Side-chain changes in a nanobody modelled against a Rhizobiaceae DUF6894 protein

The target was a DUF6894 domain-containing protein from Rhizobiaceae, possibly a single domain of it: MPQRYFFHIRKHNHLQLDPEGVELPSHTAALEEAVEAARELLAVKVRNGEVVNGDQFEITDEKGQIIHVLPFRSVLRLKD

The starting binder was a nanobody (VHH) of 121 residues: QVQLVESGGGLVQAGDSLRLSCAASGLTSSRGKLGWFRQAPGREREFVASINWKYNSTYGTDSVKGRFAISRDNAKNTMYLQMNSLKPEDTAVYYCAATDFLLGGGEYDYWGQGTQVTVSS

The site comprised a helical face of the target (E33, A34, E36, A37, E40, L41, V44), strand residues (R4, F7, I9, Q16, V22, E23, L24, F57) and a loop from L17 to E20. All structures and binding outcomes were computed, and none was measured. Numbering is sequential along each chain and follows no antibody scheme, and residues below belong to the binder unless assigned to the target. Each variant was compared with the parent sequence, the best design at that point.

K54G/Y59N altered two CDR2 residues: K54, which formed a salt bridge with target E33, and Y59, which lay against target R4 and E20. Predicted affinity fell sharply. No reliable binding pose emerged, and the loss of the charge, the ring or both could have been responsible.

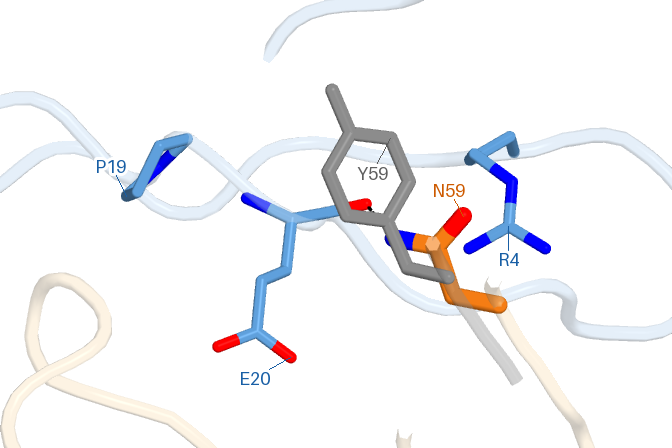
Y59N is shown with target R4, P19 and E20, with the old side chain in gray, the new in orange and target residues in blue. In every panel, a dashed line is a polar contact in that particular model; only those that persist from model to model count as bonds in the text.

In CDR3, G105E/Y108R replaced a glycine that grazed target Q16 and L17 and a tyrosine that packed against and hydrogen-bonded to target E20. The variant scored far below the parent sequence. It could not be placed with confidence, perhaps because arginine, despite its complementary charge, could not reproduce the fit of the ring.

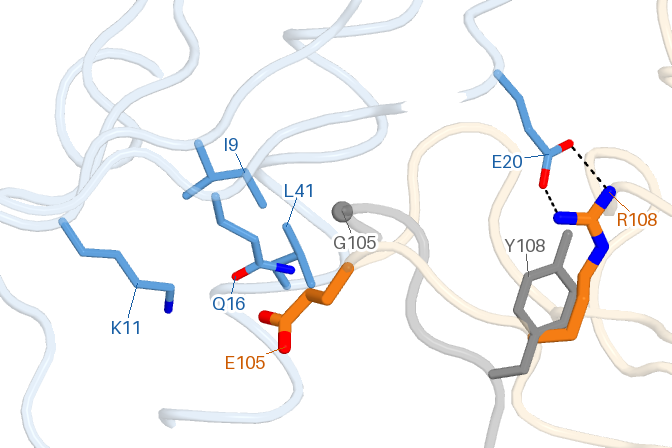
G105E/Y108R is shown with target I9, K11, Q16, E20 and L41.

Y59W/Y108M exchanged both tyrosines that touched target E20, one of which, Y59, also met target R4. The pair was expected to reduce affinity greatly. The pose was uncertain, with tryptophan's bulk and methionine's lack of a hydroxyl both plausible causes.

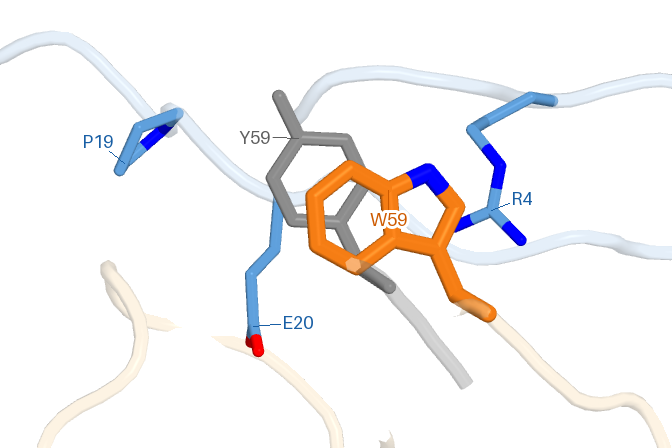
Y59W is shown with target R4, P19 and E20.

G104D put an acid at a CDR3 position that only brushed target Q16. Predicted affinity fell. The aspartate lightly touched target Q16 and L41, while S57 gained packing against target E23 and R31 lost it against target E40. An unpaired negative charge may have been costly near this acidic surface.

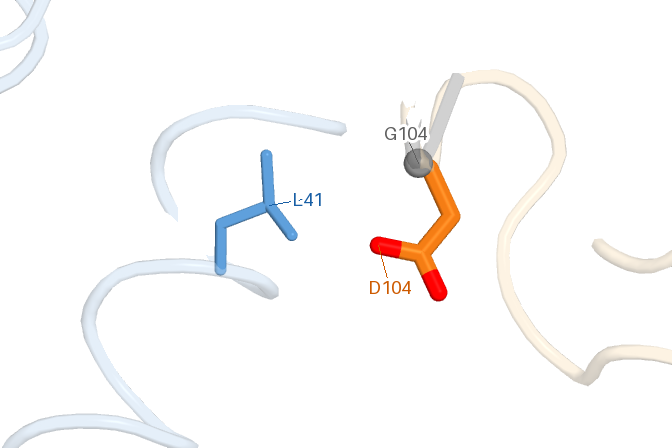
G104D is shown with target L41.

Y108G removed the ring and hydroxyl that engaged target E20. This variant scored far below the parent sequence and had no dependable pose. As a lone change, it implicated the tyrosine directly, although glycine may also have loosened the loop.

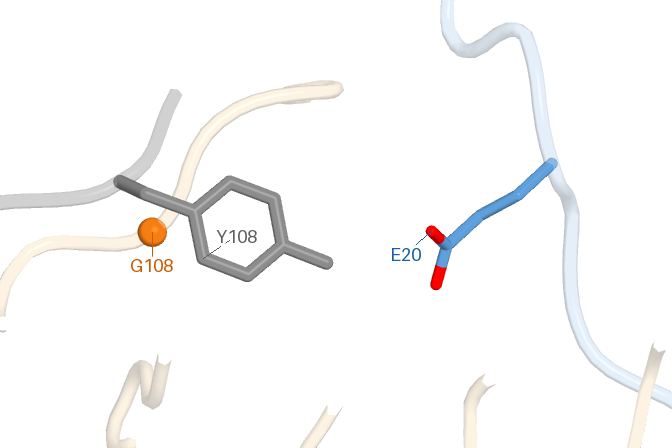
Y108G is shown with target E20.

Y55A/L103D replaced a tyrosine that contacted target L24 and hydrogen-bonded to target E33, and a leucine nestled among target F7, E33, A37 and F57. The changes were expected to reduce affinity. A55 only skimmed target V22, E23 and L24, D103 only skimmed target F7, and L102 lost its packing against target V22. New contacts, including a hydrogen bond from S29 to target E40, apparently did not offset the lost ring and a charge in a largely nonpolar patch.

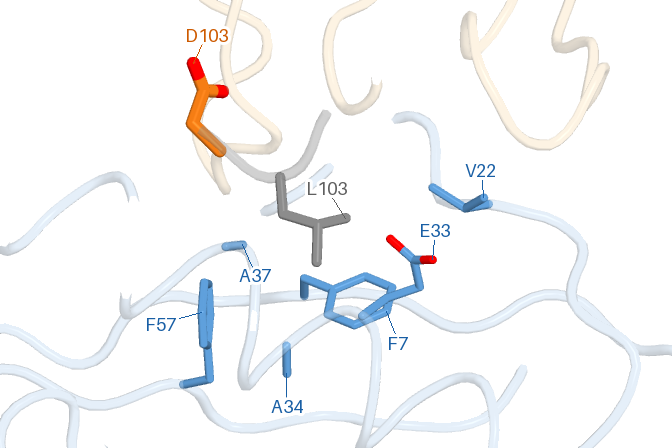
L103D is shown with target F7, V22, E33, A34, A37 and F57.

E107Y substituted an aromatic ring for a CDR3 glutamate hydrogen-bonded to target Q16. Predicted affinity dropped. The tyrosine found no stable partner, and R31 lost packing against target E40, although S57 and L102 gained contacts. The ring may have disturbed the loop without contributing anything itself.

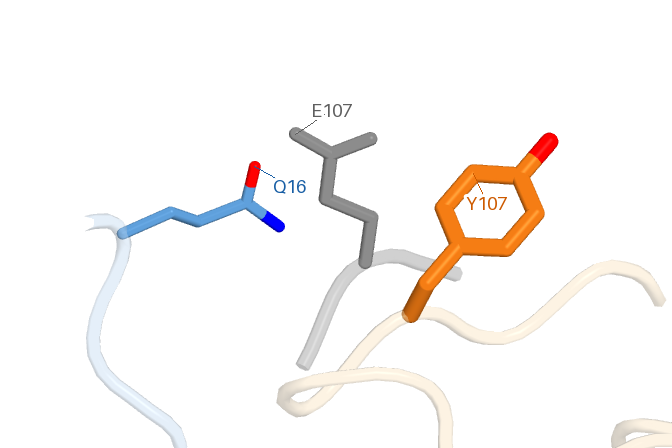
E107Y is shown with target Q16.

Y55T/S57D changed the tyrosine lying on target L24 and E33 and the serine bonded to the backbone of target E23. Predicted affinity fell steeply, and the complex could not be modelled reliably. Threonine probably covered less surface, and aspartate may have been repelled by target E23, but the effects were not separated.

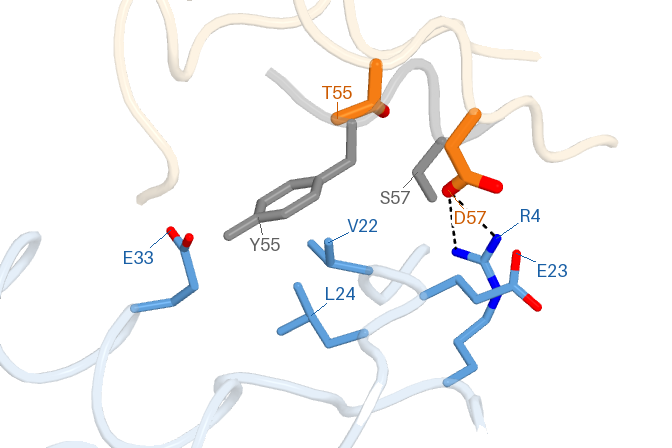
Y55T/S57D is shown with target R4, V22, E23, L24 and E33.

G105D/E107S moved an acid along CDR3, replacing the glycine near target Q16 and L17 and the glutamate bonded to target Q16. Predicted affinity was essentially unchanged, and the parent sequence was kept. D105 rested against target Q16, S107 had no lasting contact, and R31 lost packing against target E36, so gains and losses may have cancelled.

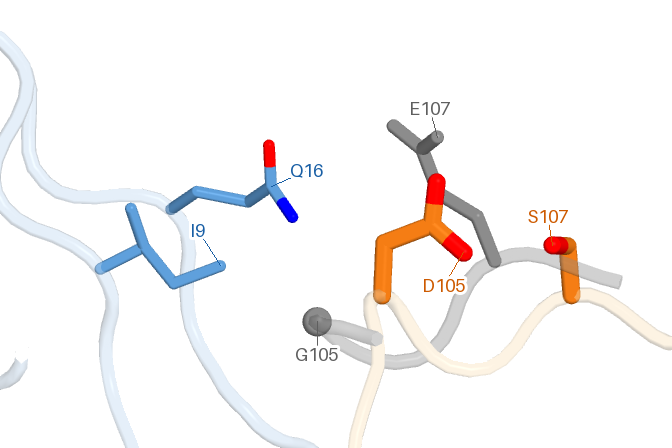
G105D/E107S is shown with target I9 and Q16.

S50D/F101L altered a serine hydrogen-bonded to target E20 and a phenylalanine resting on target L41 and V44. The variant scored far below the parent sequence. No convincing pose was found. Repulsion between D50 and target E20 was a likely cause, though the smaller leucine could also have contributed.

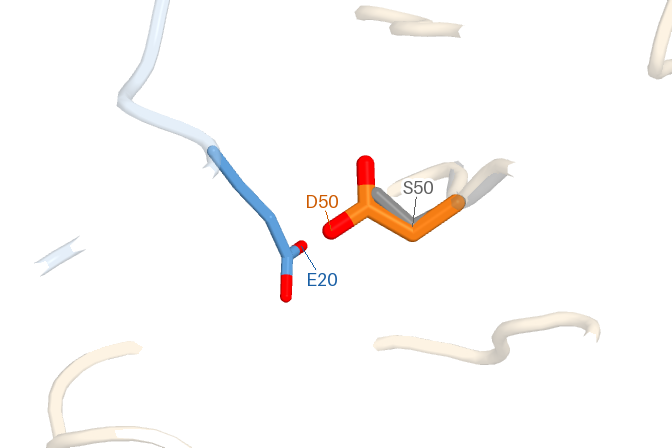
S50D is shown with target E20, with the variant laid onto the earlier design's pose.

S50I/G106R replaced the same serine, bonded to target E20, along with a glycine that grazed target P19 and E20. The pair was expected to reduce affinity. I50 touched target E20 without a hydrogen bond, R106 found no steady partner, and F47 and Y108 lost their packing on that glutamate. The branched side chain may have crowded its neighbours.

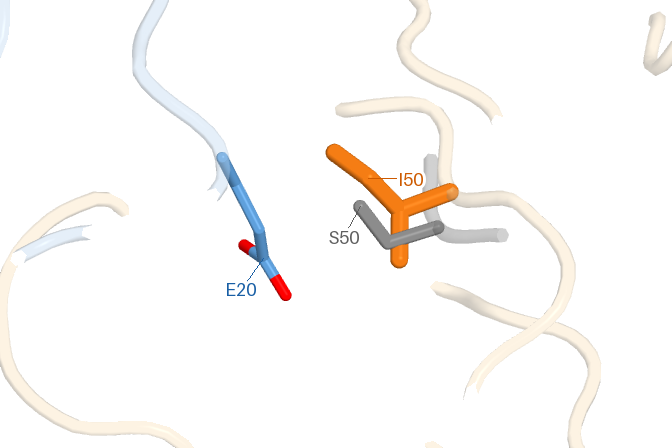
S50I is shown with target E20.

D100E/E107Q lengthened a CDR3 acid that had no stable target contact and neutralised the one bonded to target Q16. Predicted affinity rose, and the variant became the parent sequence. E100 still had no steady contact and Q107 only brushed target Q16, so the contacts did not explain the gain. Reduced negative charge near an acidic target was one possibility, but neither change was tested alone.

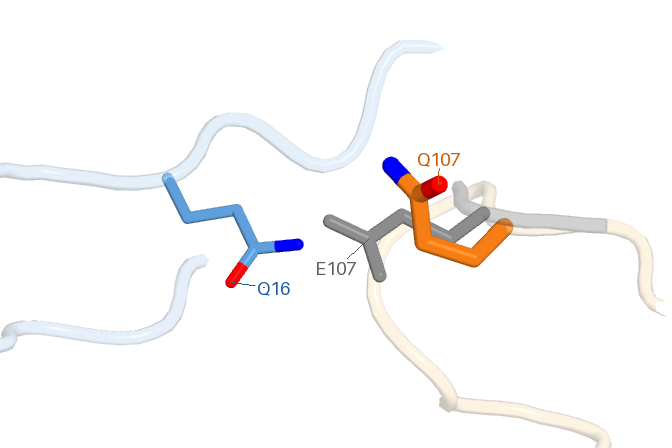
E107Q is shown with target Q16.

G104N introduced an amide in place of the glycine that grazed target Q16. It scored above the parent sequence and was carried forward. N104 lightly touched target I9, Q16 and L41. Packing was gained by K54 on target E33, Y55 on target V22 and F101 on target L41, while S57 lost its bond to the backbone of target E23. The contrast with aspartate, tested in an earlier parent sequence, suggested that a side chain of this size suited the position if uncharged.

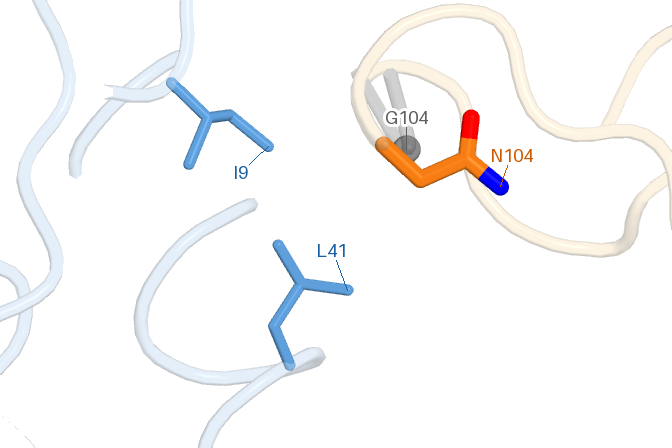
G104N is shown with target I9 and L41.

Y59R/Y108A removed the ring lying against target R4 and E20 and the tyrosine bonded to target E20. A large fall in predicted affinity followed, with no trustworthy pose. Truncating Y108 might have sufficed, as with glycine, and R59 may also have been repelled by target R4.

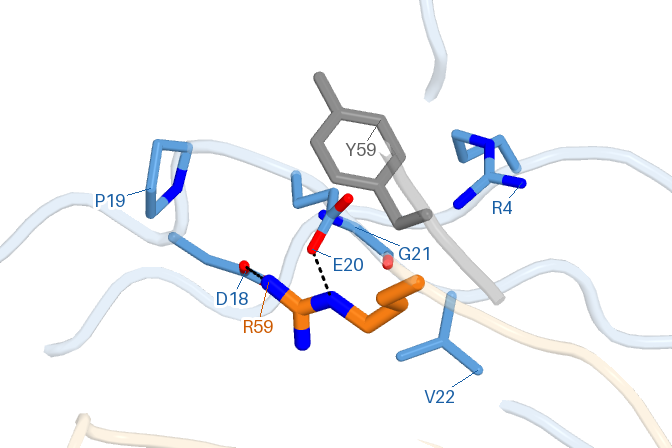
Y59R is shown with target R4, D18, P19, E20, G21 and V22.

R31L replaced the CDR1 arginine that formed salt bridges with target E33 and E40 and lay against target E36. The change was expected to reduce affinity greatly. Leucine made no persistent contact, F101 lost its hold on target L41 and V44, and Y55 lost target V22. The arginine's charge therefore seemed to anchor the binder along the acidic helix.

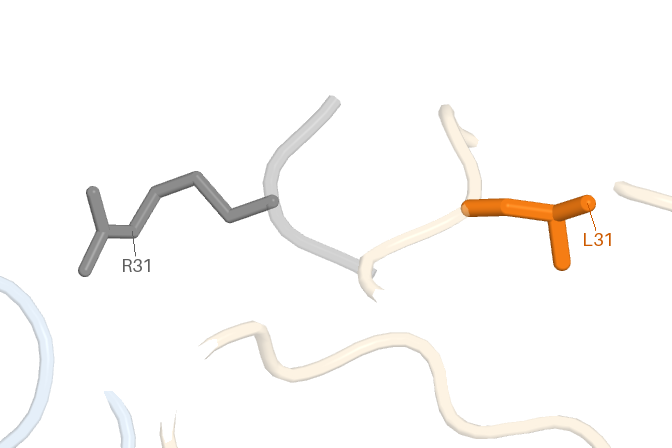
R31L is shown with the old binder laid onto the new pose and no target residue close enough to be drawn.

W53R/S57Q changed two CDR2 residues, neither of which touched the target steadily in the parent sequence. Predicted affinity rose, and both changes were retained. Q57 packed against target E23 and restored the hydrogen bond to its backbone, while K33 gained packing on target E20. Glutamine's longer reach was a plausible reason, but R53, though without stable contact, might have helped through its positive charge.

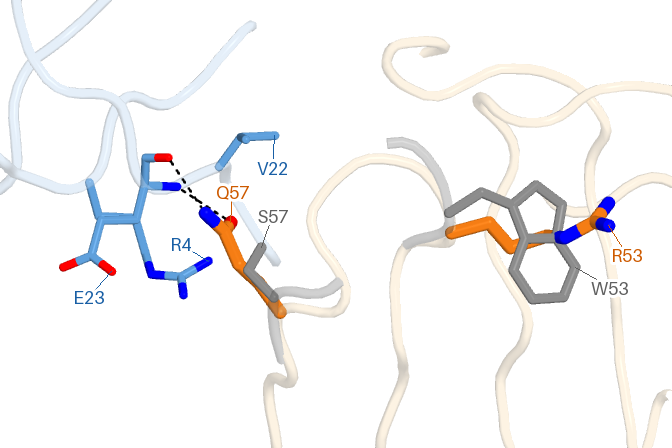
W53R/S57Q is shown with target R4, V22 and E23.

S50F placed a ring where serine hydrogen-bonded to target E20. It scored far below the parent sequence. F50 lay against target E20, but F47 and Y59 no longer did, and Y59 lost a hydrogen bond to the backbone of target P19. Together with the aspartate and isoleucine variants, this suggested a need for a small, neutral hydrogen-bond donor.

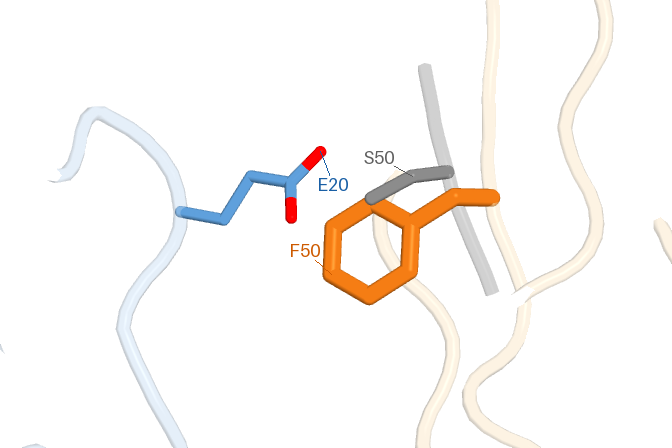
S50F is shown with target E20.

Y108T exchanged the tyrosine on target E20 for a shorter hydroxyl-bearing residue. Predicted affinity fell markedly. T108 had no steady contact, and although Q107 gained packing on target Q16, R31 lost its salt bridge to target E33 and its packing on target E36 and E40. A hydroxyl apparently needed the ring's reach, and the disturbance seemed to spread across the interface.

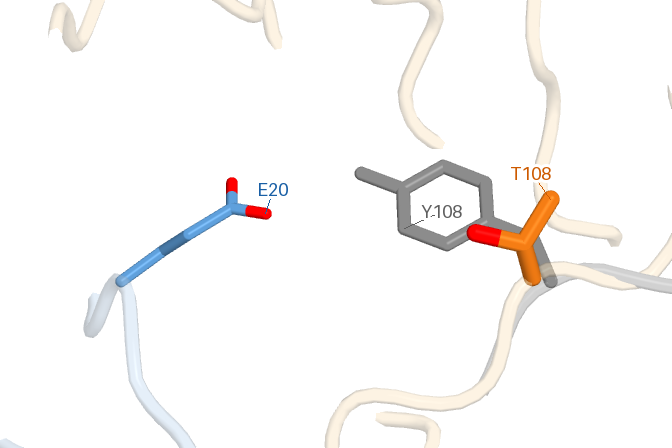
Y108T is shown with target E20.

Y55E/L102H replaced the tyrosine spanning target V22, L24 and E33 and the leucine resting on target V22. The variant scored far below the parent sequence. E55 made no stable contact, whereas H102 hydrogen-bonded to target E33 and E40 and packed against target E36 and A37. K54 lost its salt bridge, and R31 and K33 lost packing. The new bonds probably could not repay the lost nonpolar contacts and an added acid near target E33.

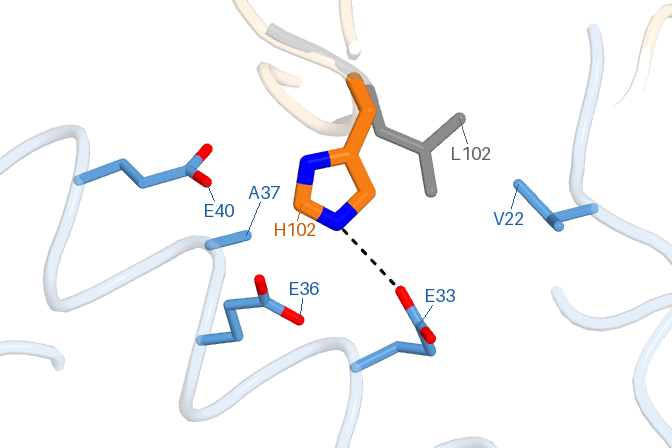
L102H is shown with target V22, E33, E36, A37 and E40.

The best design overall carried W53R/S57Q/D100E/G104N/E107Q, scored far above the starting nanobody and had a confidently predicted interface: QVQLVESGGGLVQAGDSLRLSCAASGLTSSRGKLGWFRQAPGREREFVASINRKYNQTYGTDSVKGRFAISRDNAKNTMYLQMNSLKPEDTAVYYCAATEFLLNGGQYDYWGQGTQVTVSS

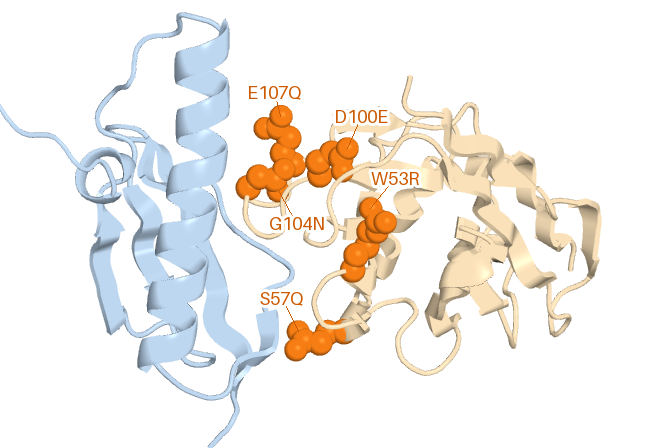
The final complex is shown with the target in pale blue, the binder in pale orange and side chains that differ from the start as orange spheres.

The predictions favored a binder that met two acidic regions with complementary side chains. Target E20 was surrounded by the positive charge of K33, the small hydroxyl of S50 and the rings of F47, Y59 and Y108. On the helix, R31 bridged target E33 and E40, with K54 and Y55 also engaging target E33. Single changes gave the clearest support for arginine at 31, serine at 50 and tyrosine at 108. Nonpolar side chains at 101, 102 and 103 covered the target's hydrophobic surface, although these positions, like 54, 55 and 59, were changed only in pairs.

Around this core, the predictions favored neutral amides at 57, 104 and 107, near target E23 and Q16, with only N104 tested alone. They disfavored bulk at 50, a ring at 107, and the loss of R31 or the interface tyrosines. Variants with new acids at 50, 55, 57, 103 or 104 also had lower predicted affinity, which suggested that added negative charge was best kept away from this acidic site.